Engineer: A lone tryptophan sits in a helix at the site on our target, a UPF0033 domain-containing protein from Actinomycetes. The binder is a nanobody, numbered sequentially rather than by an antibody scheme.

The target is: MSHVVDARGKRCPLPVIMLAKLAANQPPGTRIEVLADDPAAAVDIPAWCRMRGHTFVAAAGDAYTVELKG

The starting design is: QVQLVESGGGMVQPGGSLRLSCAASGFLFDFYAMAWVRRAPGKGPEWVSTIIFDGSRTYYADSVKGRFTISRDNAKNTLYLQMNSLKPEDTALYYCARGFGLTGGIHLRDLDYWGQGTQVTVSS

In silico complex, binder last:
């Protein structure tokens, strides 16, 4: 099952909160796609990755891909 | 319920120091930038300082730069403001305020919840 967080329509920091909740239950190396249309997500998601040691893989449109540290 | 409770205000002489604290509850503190705002008697609100969610970056109004230090302890859900070299112009009601997202909150319009404030009075 792919790991997708659909946070469209949510204002920051909700997309990152939803991402963090899913990430807490996943093994290292898991890839998660976050769908977020609040412009602040482009700043918040990479910042969260840096703080937690996760990899910010890609952004395309409203989709952000993160890989959990392993 | 979002709550922000400031403390540590008081009366000091010019050149003195105070440390303000803000206890936060009702939200995930370490996902938000946090700010201090002050309101001098008869004046509108003035942004003082912002610290991003993890504490790695701080921002200051020119009027306090070099004298005030913002910090946070995410394990205790507490925001701090160390105020040194206080001047009479620093006399104000100081509010703890919640920013938007992890890194926003240097504009007053981006601060969605405010505490009740703690009074700082600097007089000779």
């Amino acid at each position: 099952m792919s790991h997708v967080v659909d946070a469209r329509g949510k204002r920051c920091p909700l997309p990152v909160i939803m991402l963090a909740k899913l990430a807490a239950n996943q093994p290292p190396g898991t890839r998660i796609e976050v769908l977020a249309d609040d412009p602040a997500a482009a700043v918040d998601i990479p910042a969260w990755c840096r703080m937690r040691g996760h990899t910010f893989v890609a952004a395309a449109g409203d989709a952000y891909t993160v890989e959990l540290k392993g | 319920q979002v709550q922000l409770v400031e403390s540590g205000g008081g009366m000091v002489q010019p050149g003195g120091s105070l440390r303000l604290s803000c206890a936060a509850s009702g939200f995930l503190f370490d996902f938000y930038a946090m700010a201090w705002v002050r309101r001098a008697p008869g004046k509108g609100p003035e942004w003082v300082s912002t610290i991003i969610f993890d504490g790695s970056r701080t921002y200051y109004a020119d009027s306090v730069k070099g004298r005030f230090t913002i910090s946070r302890d995410n394990a205790k859900n507490t925001l701090y403001l160390q105020m040194n070299s206080l001047k009479p112009e620093d006399t104000a009601l100081y509010y703890c305020a919640r920013g938007f997202g992890l890194t926003g909150g240097i504009h007053l319009r981006d601060l969605d919840y405010w505490g009740q404030g703690t009074q700082v009075t600097v007089s000779s």

Analyst: All the structures and binding outcomes we discuss are computed, and none is measured.

Engineer: Take F53→Y in the binder's CDR2. The start has no reliable pose, so its contacts are unknown. Is the variant a better or a worse binder?

Analyst: A worse one, by prediction. Tyrosine adds a hydroxyl to the ring, but the variant has no reliable pose either, so contacts cannot explain the result.

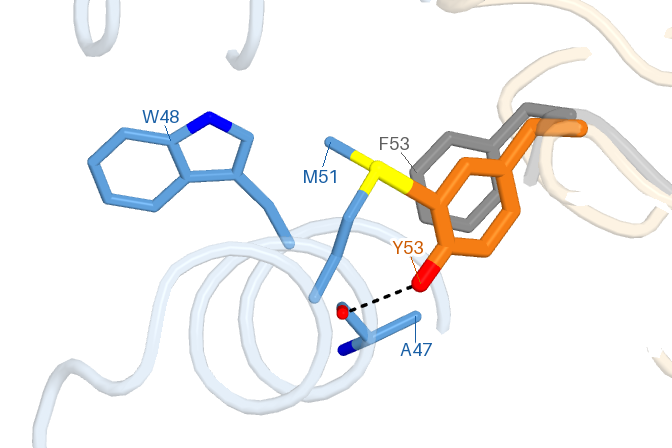
Binder edit F53→Y, with the old side chain gray, the new one orange, and target residues A47, W48 and M51 blue. In every panel, a dashed line is a polar contact in that particular model; a bond that most other predictions lack is treated as absent in the text.

Engineer: What does T103→K, in CDR3, do to the strength of the complex?

Analyst: It is predicted to weaken it. A short polar side chain becomes long and positive, and the binder's placement stays uncertain.

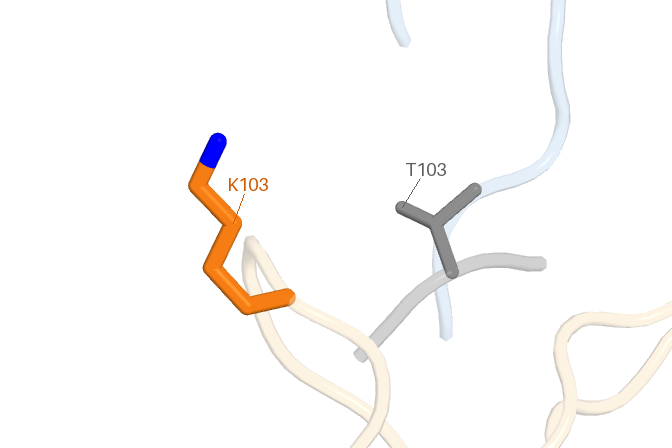
T103→K, with the old binder laid onto the new pose and no target residue close enough to draw.

Engineer: Does L102→N, next door, improve binding over the start?

Analyst: No, predicted binding declines. Losing a hydrophobic side chain may matter, though there is no dependable interface to confirm it.

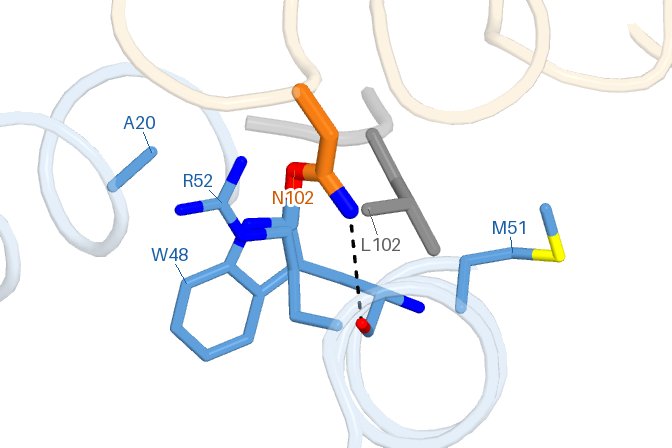
L102→N, with the old binder laid onto the new pose, showing target A20, W48, M51 and R52.

Engineer: How would you describe the impact of D54→N in CDR2?

Analyst: Most likely negative, as modelled. Asparagine keeps the size and removes the charge, but the pose remains too uncertain to say why that matters.

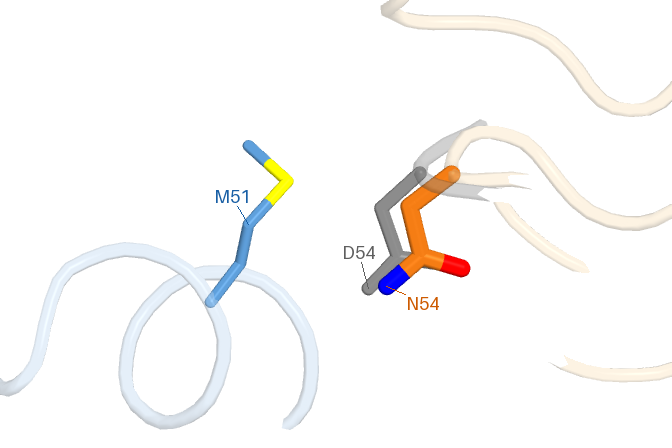
D54→N beside target M51.

Engineer: Does D54→M make a better or a worse binder?

Analyst: A worse one is predicted, again without a settled pose. Neither an amide nor a flexible hydrophobic chain matches aspartate here.

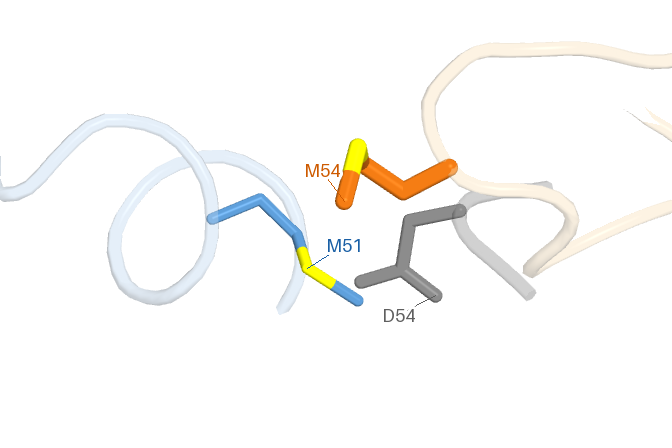
D54→M beside target M51.

Engineer: What does T103→E do to the complex?

Analyst: It weakens the modelled complex and leaves the pose unresolved. Both charges fare poorly at this position, so the trouble may be length or the loss of threonine's shape and hydroxyl.

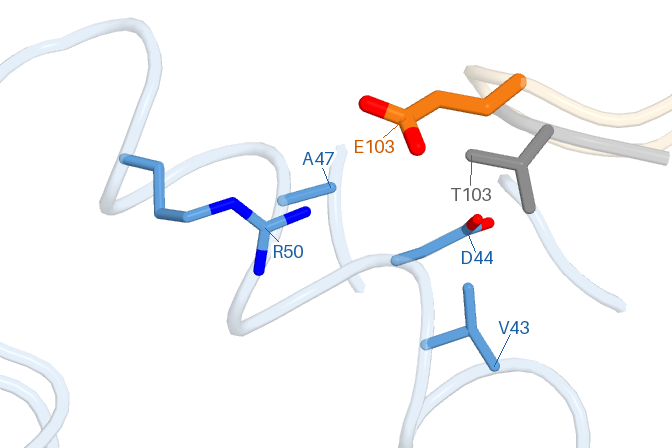
T103→E with target V43, D44, A47 and R50.

Engineer: Does Y32→W, in CDR1, improve on the start?

Analyst: No, computed binding declines. The larger ring brings no trustworthy pose, so the cause is unclear. The start remains the working design.

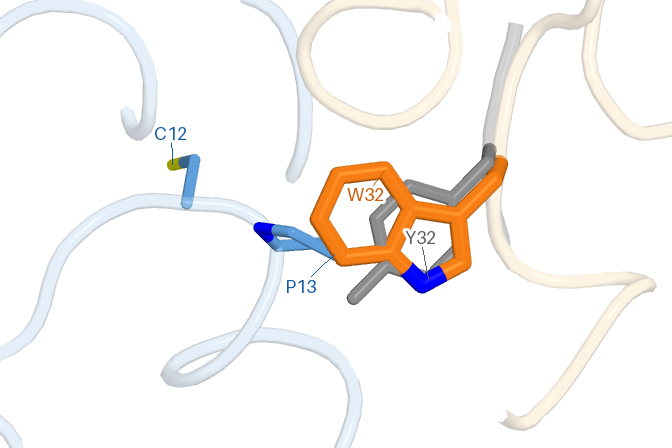
Y32→W with target C12 and P13.

Engineer: What is the impact of F100→S in CDR3?

Analyst: Strongly positive, by prediction. The binder now takes a definite pose, in which S100 just grazes target C12. With so little contact from serine, the gain probably comes from removing a ring that hinders the loop's fit. This variant becomes the working design.

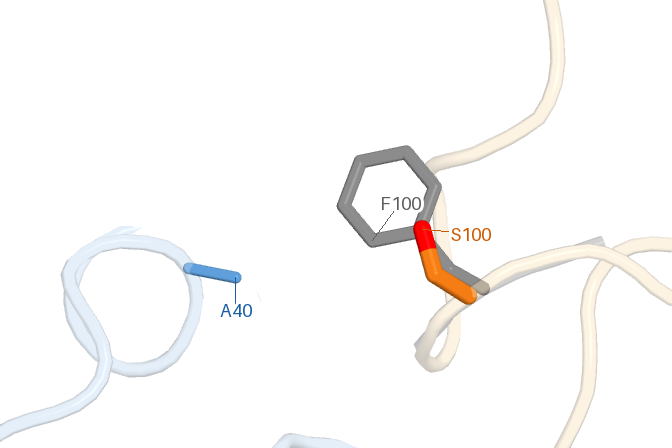
F100→S with target A40.

Engineer: In that design, binder F53 rests against target A47 and M51. Is F53→K better or worse?

Analyst: Far worse as a predicted binder, and the definite pose disappears. Alanine and methionine form a nonpolar patch on the helix, which likely suits a phenyl ring much better than a charged chain.

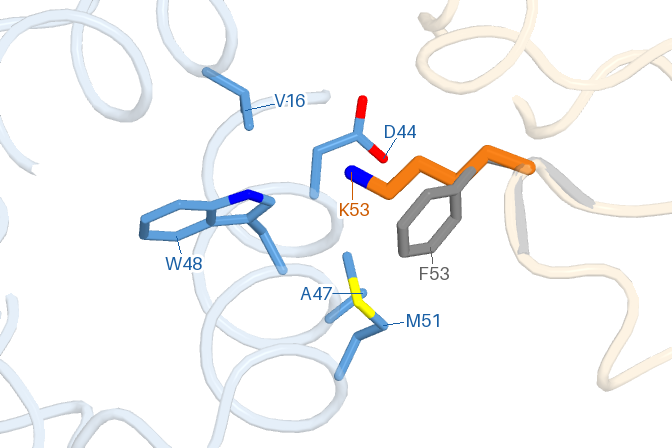
F53→K laid onto the earlier design's pose, with target V16, D44, A47, W48 and M51.

Engineer: Binder Y32 lies against target P13. What does Y32→F do to the strength of the complex?

Analyst: It is expected to weaken it. The ring still meets P13, but binder T103 loses its backbone hydrogen bond to target D44. Tyrosine may help position CDR3 in a way that neither phenylalanine nor tryptophan reproduces.

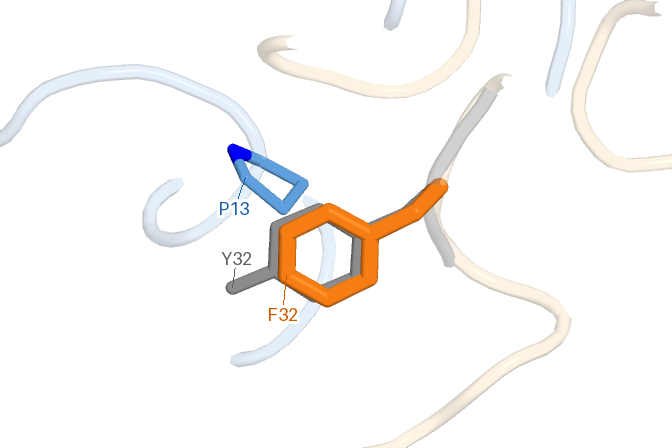
Y32→F beside target P13.

Engineer: Binder D54 sits against target M51. Does D54→W improve on the working design?

Analyst: No, predicted binding declines sharply, and the pose becomes uncertain. The indole may be too bulky, although the asparagine result suggests that aspartate's charge counts too.

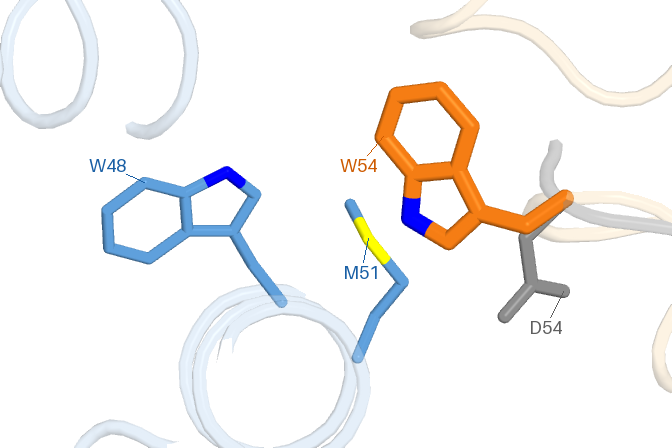
D54→W laid onto the earlier design's pose, with target W48 and M51.

Engineer: I106 in CDR3 has no consistent contact with the target. How would you describe the impact of I106→R?

Analyst: Most likely positive, as computed. Arginine finds no consistent partner either, so contacts do not explain the gain. A charged residue may simply suit an exposed loop position better. The working design takes on R106 alongside S100.

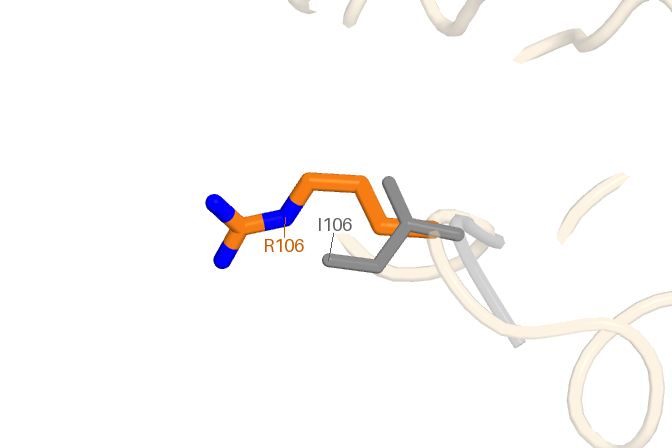
I106→R, with no target residue near enough to draw.

Engineer: Binder G104 also lacks a lasting target contact. Does G104→R make a better or a worse binder?

Analyst: A far better one, by prediction. R104 forms a salt bridge with target D38 and lies against A40. It probably extends the interface by reaching an acidic loop residue while its aliphatic stretch covers the alanine. This edit is carried forward too.

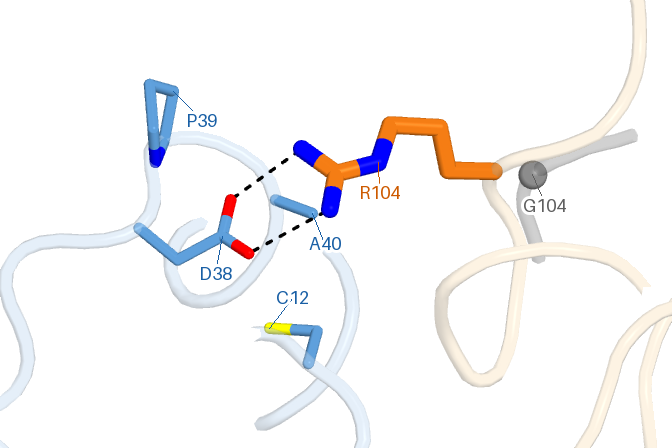
G104→R with target C12, D38, P39 and A40.

Engineer: Binder S100 now brushes target C12 and P13. What does the reversal, S100→F, do to the complex?

Analyst: It greatly weakens the modelled complex. The ring only skims target R11 and C12, gaining little packing for its bulk. Serine is favored with or without the two new arginines, plausibly because it leaves CDR3 room to settle.

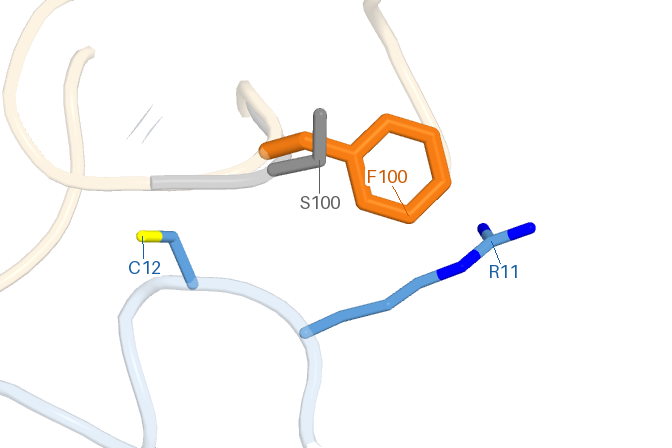
S100→F with target R11 and C12.

Engineer: Binder D54 still contacts target M51. Is binding improved with D54→F?

Analyst: No, it falls steeply in the prediction. F54 makes only glancing contact with target R52. Binder F53 gains packing against target W48, but binder T103 loses both its contact with target V43 and its backbone hydrogen bond to D44. The ring seems to shift the binder at CDR3's expense, and aspartate stays.

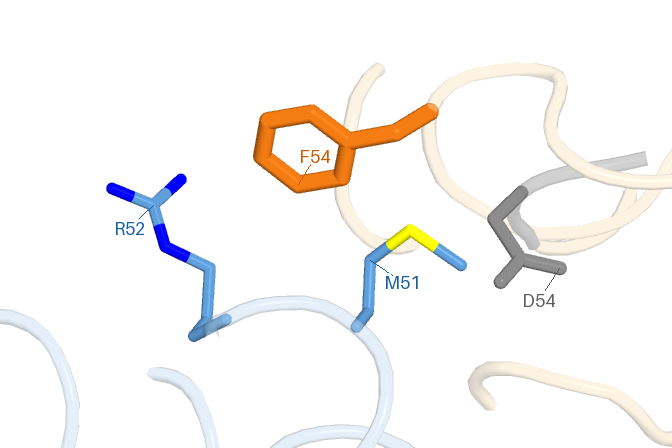
D54→F with target M51 and R52.

Engineer: R57 in CDR2 sits near target R50, another positive charge. What is the impact of R57→K?

Analyst: Most likely negligible, as modelled. Lysine keeps a positive charge near R50, so any repulsion presumably persists. The working design retains R57.

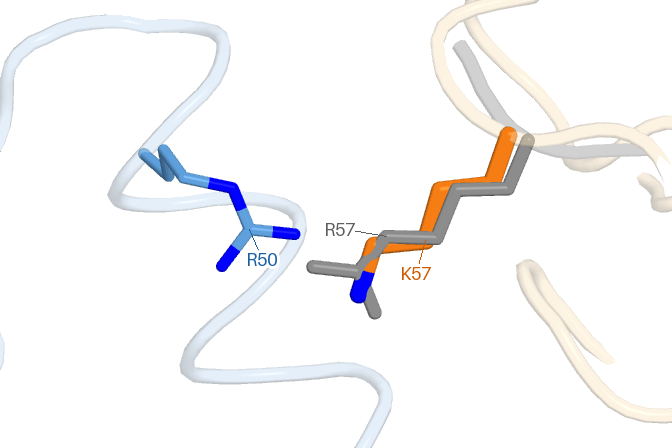
R57→K beside target R50.

Engineer: Which design ranks best overall?

Analyst: The one combining F100→S, I106→R and G104→R. It is predicted to bind far better than the start, with a confidently modelled interface.

Its sequence is: QVQLVESGGGMVQPGGSLRLSCAASGFLFDFYAMAWVRRAPGKGPEWVSTIIFDGSRTYYADSVKGRFTISRDNAKNTLYLQMNSLKPEDTALYYCARGSGLTRGRHLRDLDYWGQGTQVTVSS

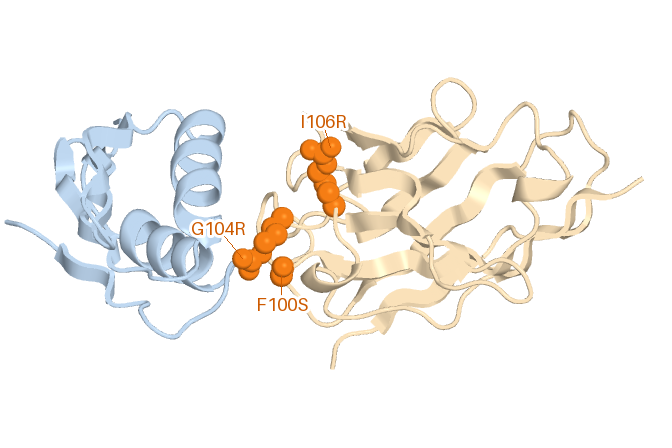
The whole final complex, with the target pale blue, the binder pale orange, and side chains that differ from the start as orange spheres.

Engineer: What does this target want from a binder?

Analyst: The predictions favor a hydrophobic core with polar anchors. From CDR1, L28 meets target I17, F31 covers P13, V16, I17 and A20, and Y32 rests on P13. No variant tests L28 or F31, so their roles come from the structure alone. From CDR2, F53 covers target A47 and M51, and D54 also meets M51.

In CDR3, L102 nestles among target P13, V16, D44 and the tryptophan, W48. Both L102 and T103 make backbone hydrogen bonds to target D44, and T103 also contributes a side-chain hydrogen bond there and contact with V43. Binder R104 pairs with target D38.

For side chains, the predictions favor tyrosine at binder position 32, phenylalanine at 53, aspartate at 54, a small serine at 100 and a long, positive arginine at 104. Arginine also helps at 106, for reasons the contacts leave open. Leucine at 102 and threonine at 103 outrank their replacements, though those comparisons lack reliable poses. The changes to avoid are other rings at 32, added polarity at 53 or 102, neutral or bulky replacements at 54, a phenyl ring at 100, and long charged side chains at 103.